Nanobody substitutions against the Gsl1287 protein

The target is the Gsl1287 protein from Gloeobacterales: MLQDPKTIRYYQRLSDTLVELWRRRYRSEELRLFSEGFITALRYGQELDPTQIMRLEQEIRGFLANSDNLEPPELRPQPEEERS

The starting nanobody, numbered sequentially rather than by an antibody scheme, is: QVQLQESGGGLVQPGGSLRLSCAASGFEFELYTMYWVRQAPEKGLEWVSTIRPFGGIVYYKDSVKGRFTVSRDNAKNTLYLQMNSLKPEDAAQYYCAKSEDPLYYIMRIYLSDLYRGQGTQVTVSS

Folding the sequences together gives this model.
Amino acid sequence: MLQDPKTIRYYQRLSDTLVELWRRRYRSEELRLFSEGFITALRYGQELDPTQIMRLEQEIRGFLANSDNLEPPELRPQPEEERS
Amino acid sequence: QVQLQESGGGLVQPGGSLRLSCAASGFEFELYTMYWVRQAPEKGLEWVSTIRPFGGIVYYKDSVKGRFTVSRDNAKNTLYLQMNSLKPEDAAQYYCAKSEDPLYYIMRIYLSDLYRGQGTQVTVSS
């Protein structure tokens, strides 16, 4: 979990952009490369420290690991399964 | 303390329009994906719309596409829902909602996990 507002803001900027690129029919290789470029620019611009960069990379990798994050949402009122 | 205050509901005729507002406080609104959900007796809690933090990415339930428009003003910590061409089936208590964590993804969001305001009632006369 990201803790600081600045890193969270960059995460949301990047994830929003990744969703837009997906809508424009870019796919996993292009999205990965864009993400790497975005984060590299943050690192060279000294926008985030090395620990923040590592956490941002981890969170973006998780976001991209499931293509459902790039699709319109499926929201349900309650979990179907309950522990008994 | 987190607060979400919905307003703008009311009684309208079929085909009419309403604009809902949601005033947010107690959290960094700009960092959160925001949601509109509604509750009618026969359907329970139902997702209506999602808007991501920067407002360029929006999603709608199929039945409201083309009729409803979600928007946000991050400078004013306010979420909006413009509802046009209202139908009797749109009548419900409307809530704005947020996830607990700003990184909470839409892929497996249960509506019961969202923090909701008190809601505002939309009634469409038949």

All structures and binding outcomes here are computed predictions about the interface, untested by experiment.

What does R52→N + Y110→W do to the binder? In CDR2, R52 hydrogen-bonds to target Q12 and S15 and forms a salt bridge with D16, while Y110 in CDR3 rests on target P79. Predicted binding is far weaker, with no reliable bound arrangement, so the starting design remains the parent. Losing arginine's polar network is a plausible cause, but this pair cannot separate the substitutions.

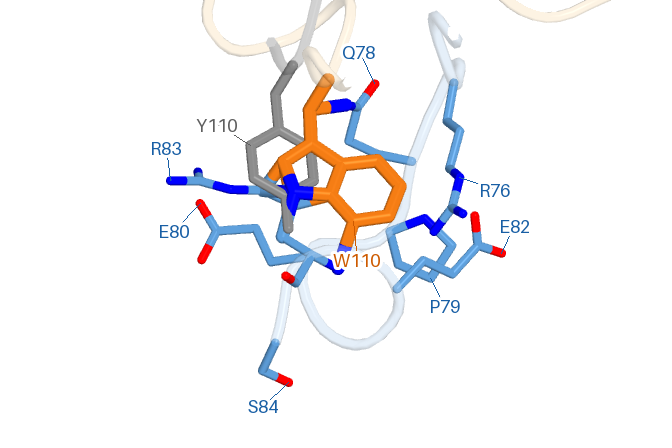
Y110→W near target R76, Q78 and P79, with the old side chain gray, the new one orange and target residues blue. Each close-up shows one of several predicted models, with close polar atoms joined by dashes; the text goes by what most predictions agree on, which may be fewer bonds.

How does CDR3 take the larger rings of L103→W + L111→Y? L103 touches target L2, Y11 and E59, and binder L111 meets target P77. Predicted binding is about the same. Tryptophan lies against target T7, I8, Y11, R55 and E59, while tyrosine only grazes target R76. Neither is kept.

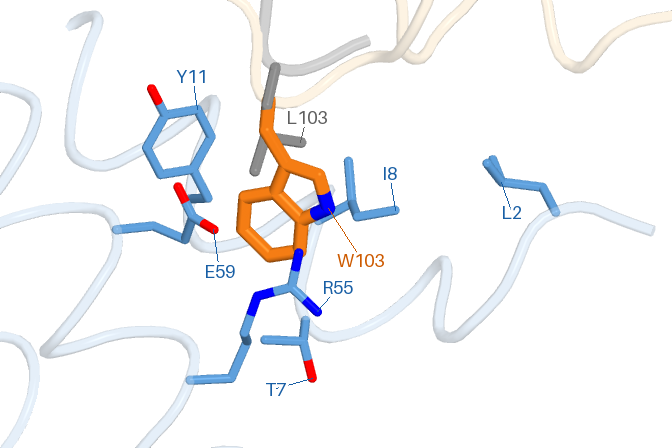
L103→W among target L2, I8, Y11 and E59.

What follows from F54→W, where the CDR2 phenylalanine lies on target Q12 and R13? The mutant underperforms the parent in silico. Tryptophan adds contact with target R9, but binder R52 loses its hydrogen bond to target S15, and binder Y105 trades target N69 for D16 and V19. The bulkier ring may disturb the surrounding fit.

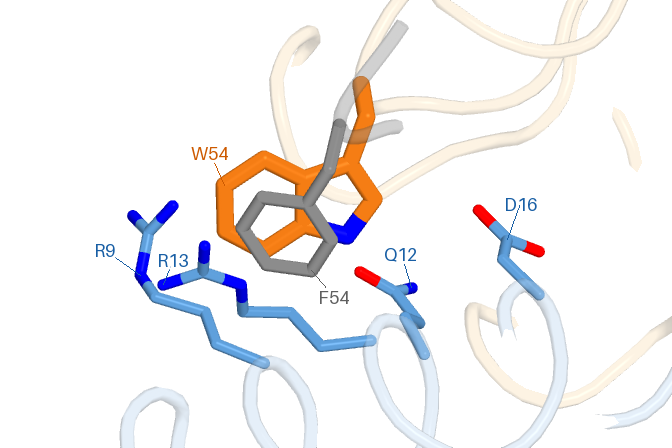
F54→W beside target R9, Q12 and R13.

In CDR1, L31 nestles against target P5, I8 and R9, so what does L31→H do? Predicted binding is weaker. Histidine keeps the backbone hydrogen bond to target Q12 but loses R9, suggesting that a polar ring fits this helical patch less well than leucine.

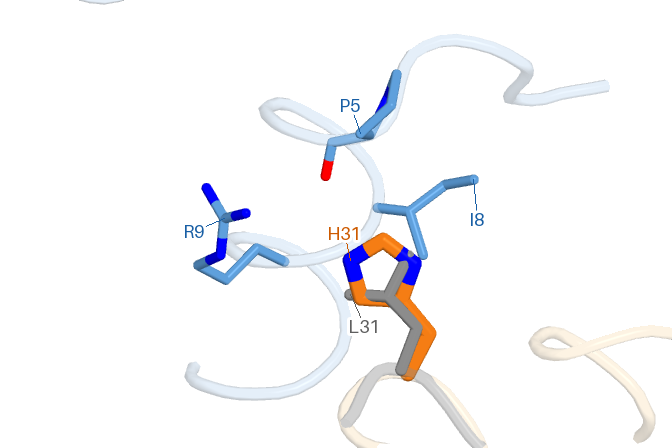
L31→H beside target P5, I8 and R9.

Does L111→N matter, given that this CDR3 leucine touches target P77? The mutant roughly matches the parent in silico and is set aside. Asparagine finds no lasting partner, and binder M107 loses contact with target N69, so the leucine side chain seems to contribute little.

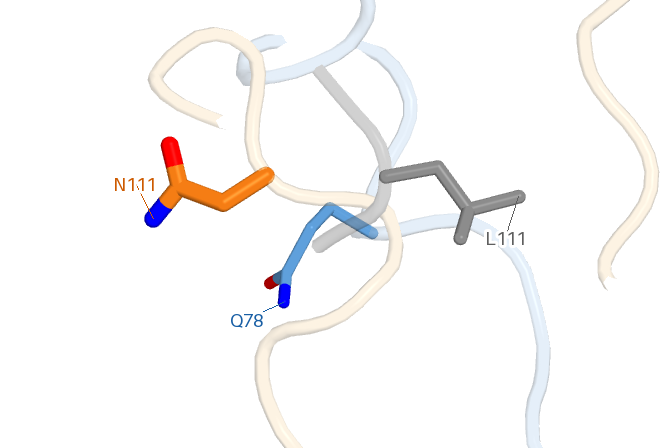
L111→N near target Q78, with the old binder laid onto the new pose.

What happens with I57→K, at a CDR2 position resting on target D16, V19, E20 and R23? Modelled binding weakens. Lysine keeps target D16 and forms a salt bridge with E20, but gives up V19 and R23. The charge pair probably cannot repay the lost fit of a branched hydrophobic side chain along the helix.

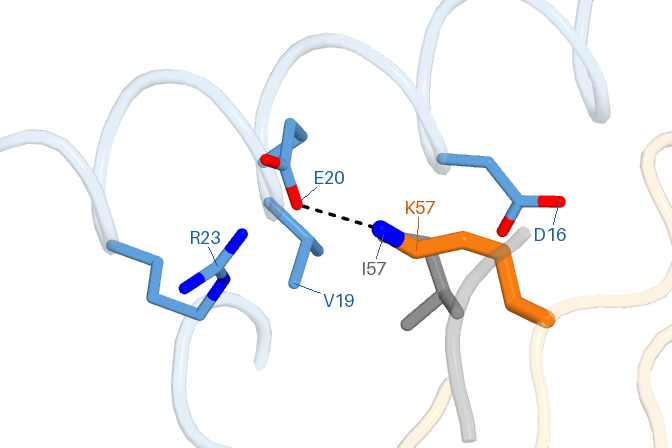
I57→K against target D16, V19, E20 and R23.

How does M107→S fare, where the CDR3 methionine leans on target D68 and N69? It outperforms the starting design in silico and becomes the parent. Serine stays against target D68 and hydrogen-bonds to N69, while binder Y105 gains hydrogen bonds to target E59 and the F63 backbone. A small hydroxyl side chain likely suits these polar neighbours and may let the loop settle.

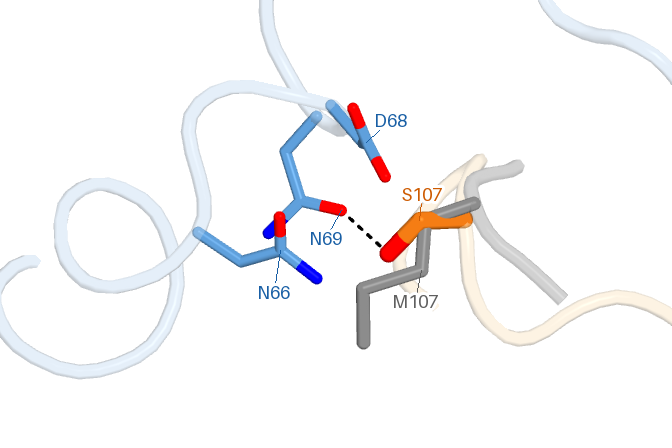
M107→S near target N66, D68 and N69.

What comes of Y59→W, where the CDR2 tyrosine sits against target P72 and P73? Computed binding hardly moves, and the parent stays. Tryptophan keeps target P72 and exchanges P73 for V19, apparently an even trade of nonpolar surface.

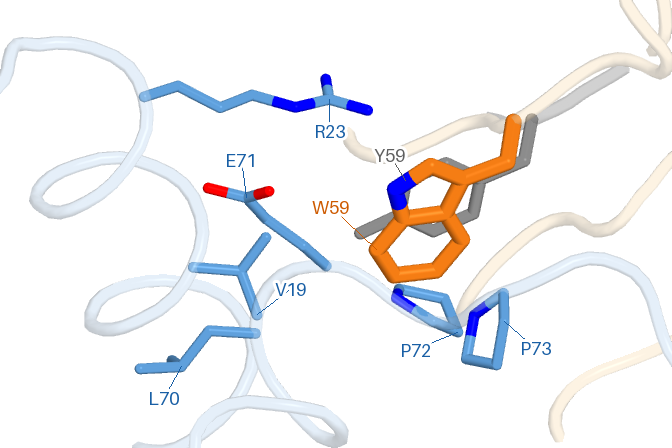
Y59→W near target V19, P72 and P73.

What about Y105→H in CDR3? The tyrosine hydrogen-bonds to target E59 and F63 and touches G62 and N69. The mutant is level with the parent in silico and is not kept. Histidine still meets target F63 and N69 and hydrogen-bonds to Y11, while the bond to target N69 passes from binder S107 to the I106 backbone. These exchanges may balance out.

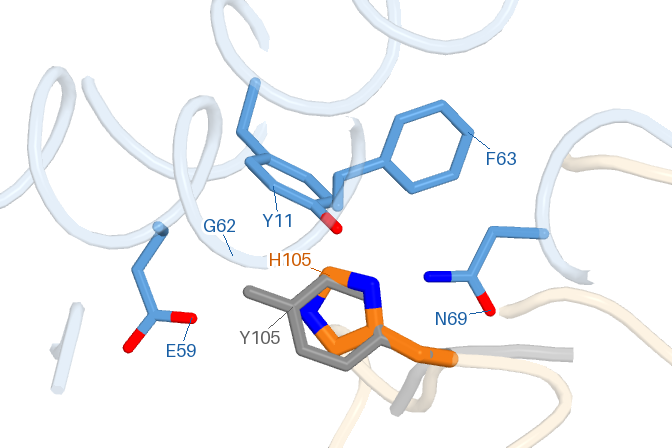
Y105→H among target Y11, E59, F63 and N69.

Does I109→M make a difference where CDR3 meets target L75? Predicted binding is essentially unchanged, and isoleucine stays. Methionine merely brushes target L75 and R76, and binder Y105 loses its hold on target E59 and G62. The contacts do not explain why these losses cost so little.

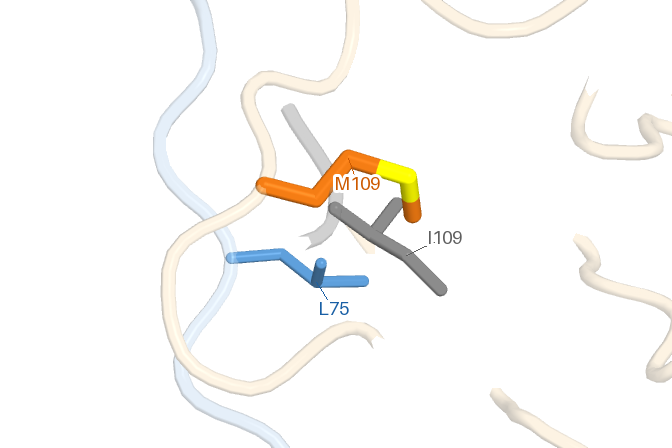
I109→M beside target L75.

How does F54→Y affect the CDR2 ring lying on target Q12 and R13? It performs much like the parent in silico and is not adopted. Tyrosine preserves those contacts and adds a hydrogen bond to the target R9 backbone. Set beside tryptophan, this suggests that ring size matters more than an added hydroxyl.

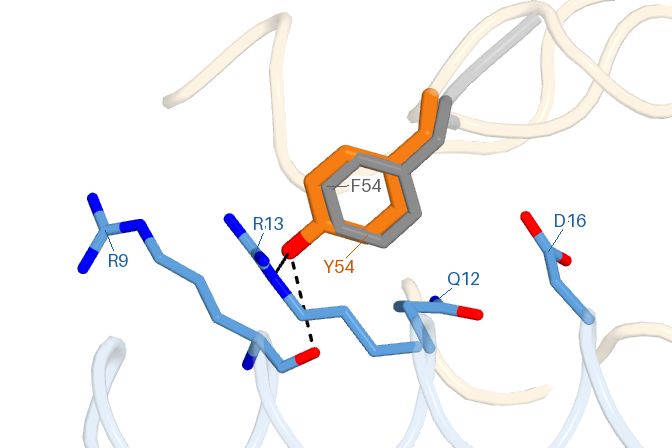
F54→Y beside target R9, Q12 and R13.

What does R52→S do alone, replacing the CDR2 arginine that engages target Q12, S15 and D16? Predicted binding is far weaker, and no convincing complex emerges. Serine presumably lacks the reach and charge to tie these residues together. Losing arginine could likewise account for the earlier mutant carrying asparagine here.

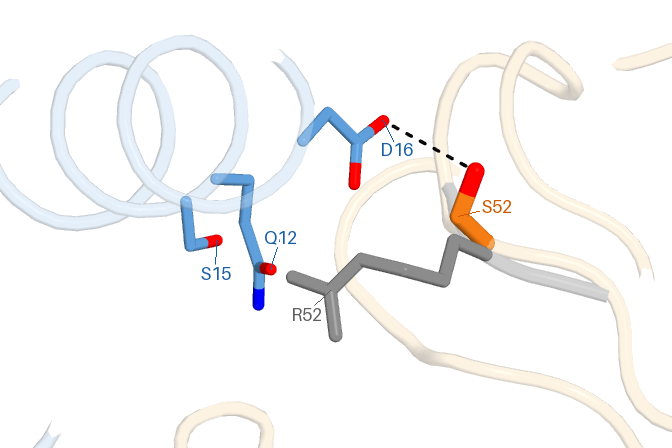
R52→S facing target Q12, S15 and D16.

What results from Y59→I + Y105→I? Binder Y59 touches target P72 and P73, and binder Y105 meets target E59, G62, F63 and N69. Modelled binding holds about steady, and the parent keeps its tyrosines. I59 retains target P72, whereas I105 only skims target Y11 and N69. A new salt bridge from framework K61 to target E74 may offset the losses.

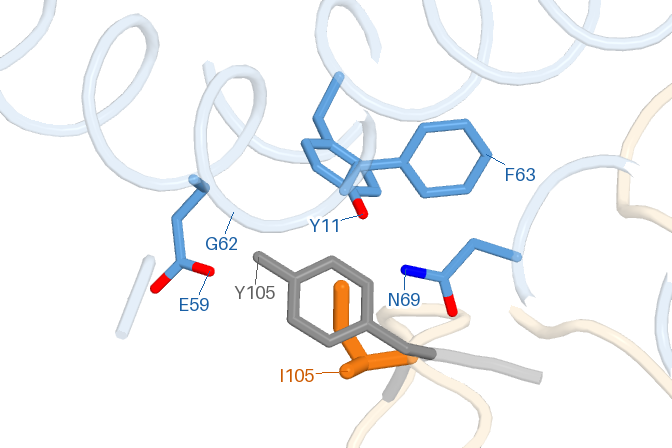
Y105→I among target Y11, E59, F63 and N69.

How does E28→Y play out, where the CDR1 glutamate touches target P5? There is no appreciable change in predicted binding, and glutamate stays. Tyrosine meets the same proline, so this contact seems not to depend on charge.

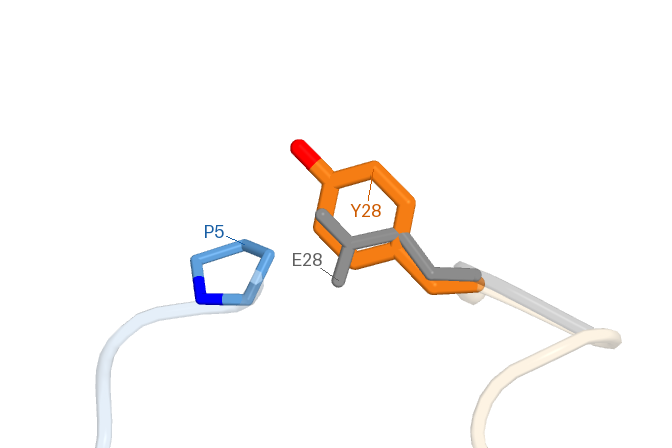
E28→Y beside target P5.

What is the effect of L111→I? In this parent, the CDR3 leucine lies along target L75, R76 and P77, pairing backbone to backbone with R76. The mutant ties with the parent in silico and is left behind. Isoleucine preserves these contacts, and the similar outcomes with tyrosine and asparagine suggest that side-chain identity matters little here.

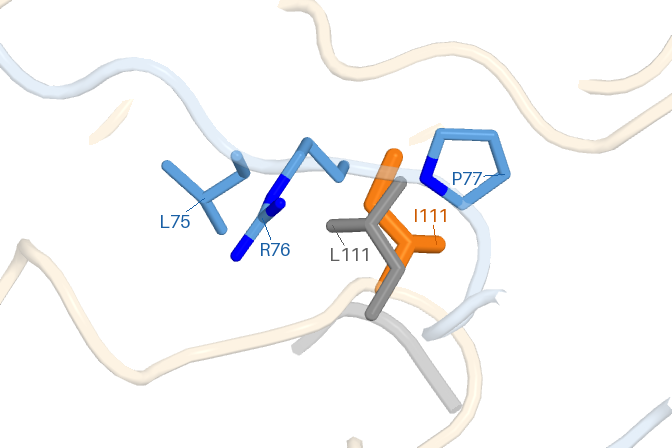
L111→I along target L75, R76 and P77.

What does Y104→Q + S112→K do in CDR3? Y104 has no consistent target partner, while S112 hydrogen-bonds to the target P77 backbone and touches Q78. Predicted binding is stronger, making this mutant the parent. Glutamine also lacks a steady partner, and lysine keeps the backbone pairing and the Q78 contact. Framework W47 shifts from target P73 to E74. These contacts do not explain the gain, and neither substitution can take individual credit.

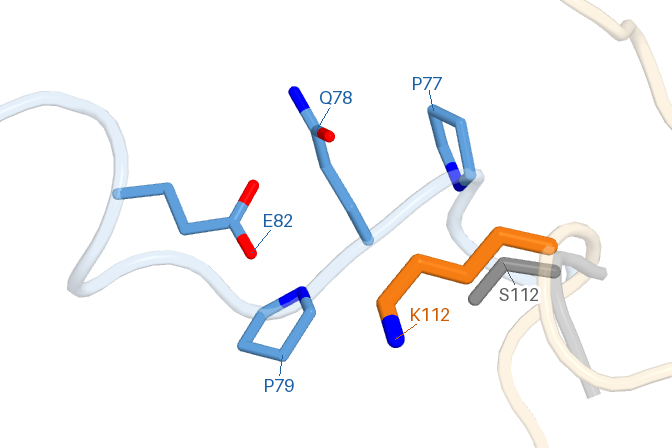
S112→K near target P77, Q78 and E82.

What happens when I106→G removes a CDR3 side chain resting on target P72? The mutant outperforms the parent in silico and replaces it. Glycine makes only glancing contact with target N69, P72 and L75, but binder S107 gains a hydrogen bond to target D68. Less bulk or more backbone freedom may help position that serine.

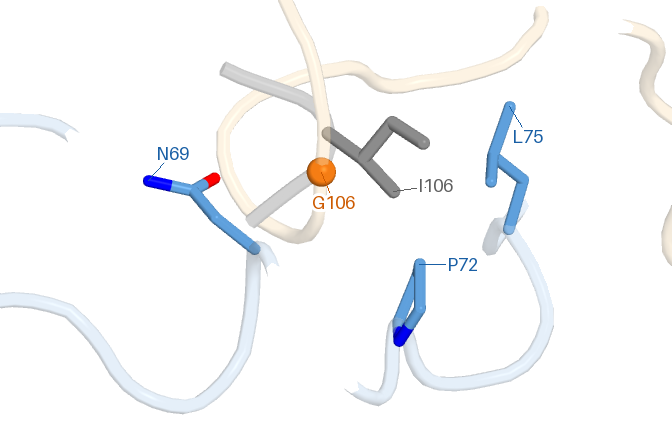
I106→G near target N69, P72 and L75.

The best design overall carries Y104→Q + I106→G + M107→S + S112→K, and its predicted binding is far stronger than that of the starting nanobody: QVQLQESGGGLVQPGGSLRLSCAASGFEFELYTMYWVRQAPEKGLEWVSTIRPFGGIVYYKDSVKGRFTVSRDNAKNTLYLQMNSLKPEDAAQYYCAKSEDPLQYGSRIYLKDLYRGQGTQVTVSS

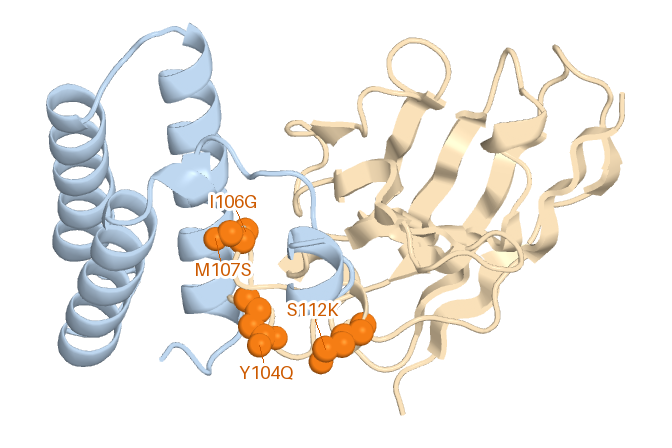
The final complex, with the target pale blue, the binder pale orange and side chains that differ from the start as orange spheres.

Against this target, the predictions favor a binder anchored on the helix bearing target Q12 and D16. Binder position 52 calls for arginine's long, charged side chain, supported by aliphatic residues at 31 and 57 and a single aromatic ring at 54. In CDR3 they favor glycine at 106 and serine at 107, beside target D68 and N69, along with Q104 and K112 as a pair. Binder residues 111 and 112 hold the target loop at R76 and P77 through backbone hydrogen bonds. Binder positions 28, 59, 103, 105, 109 and 111 tolerate the alternatives tried, with no predicted gain. The changes to avoid, by these predictions, are a short neutral residue at 52, histidine at 31, tryptophan at 54 and lysine at 57, even where they offer an extra contact or salt bridge.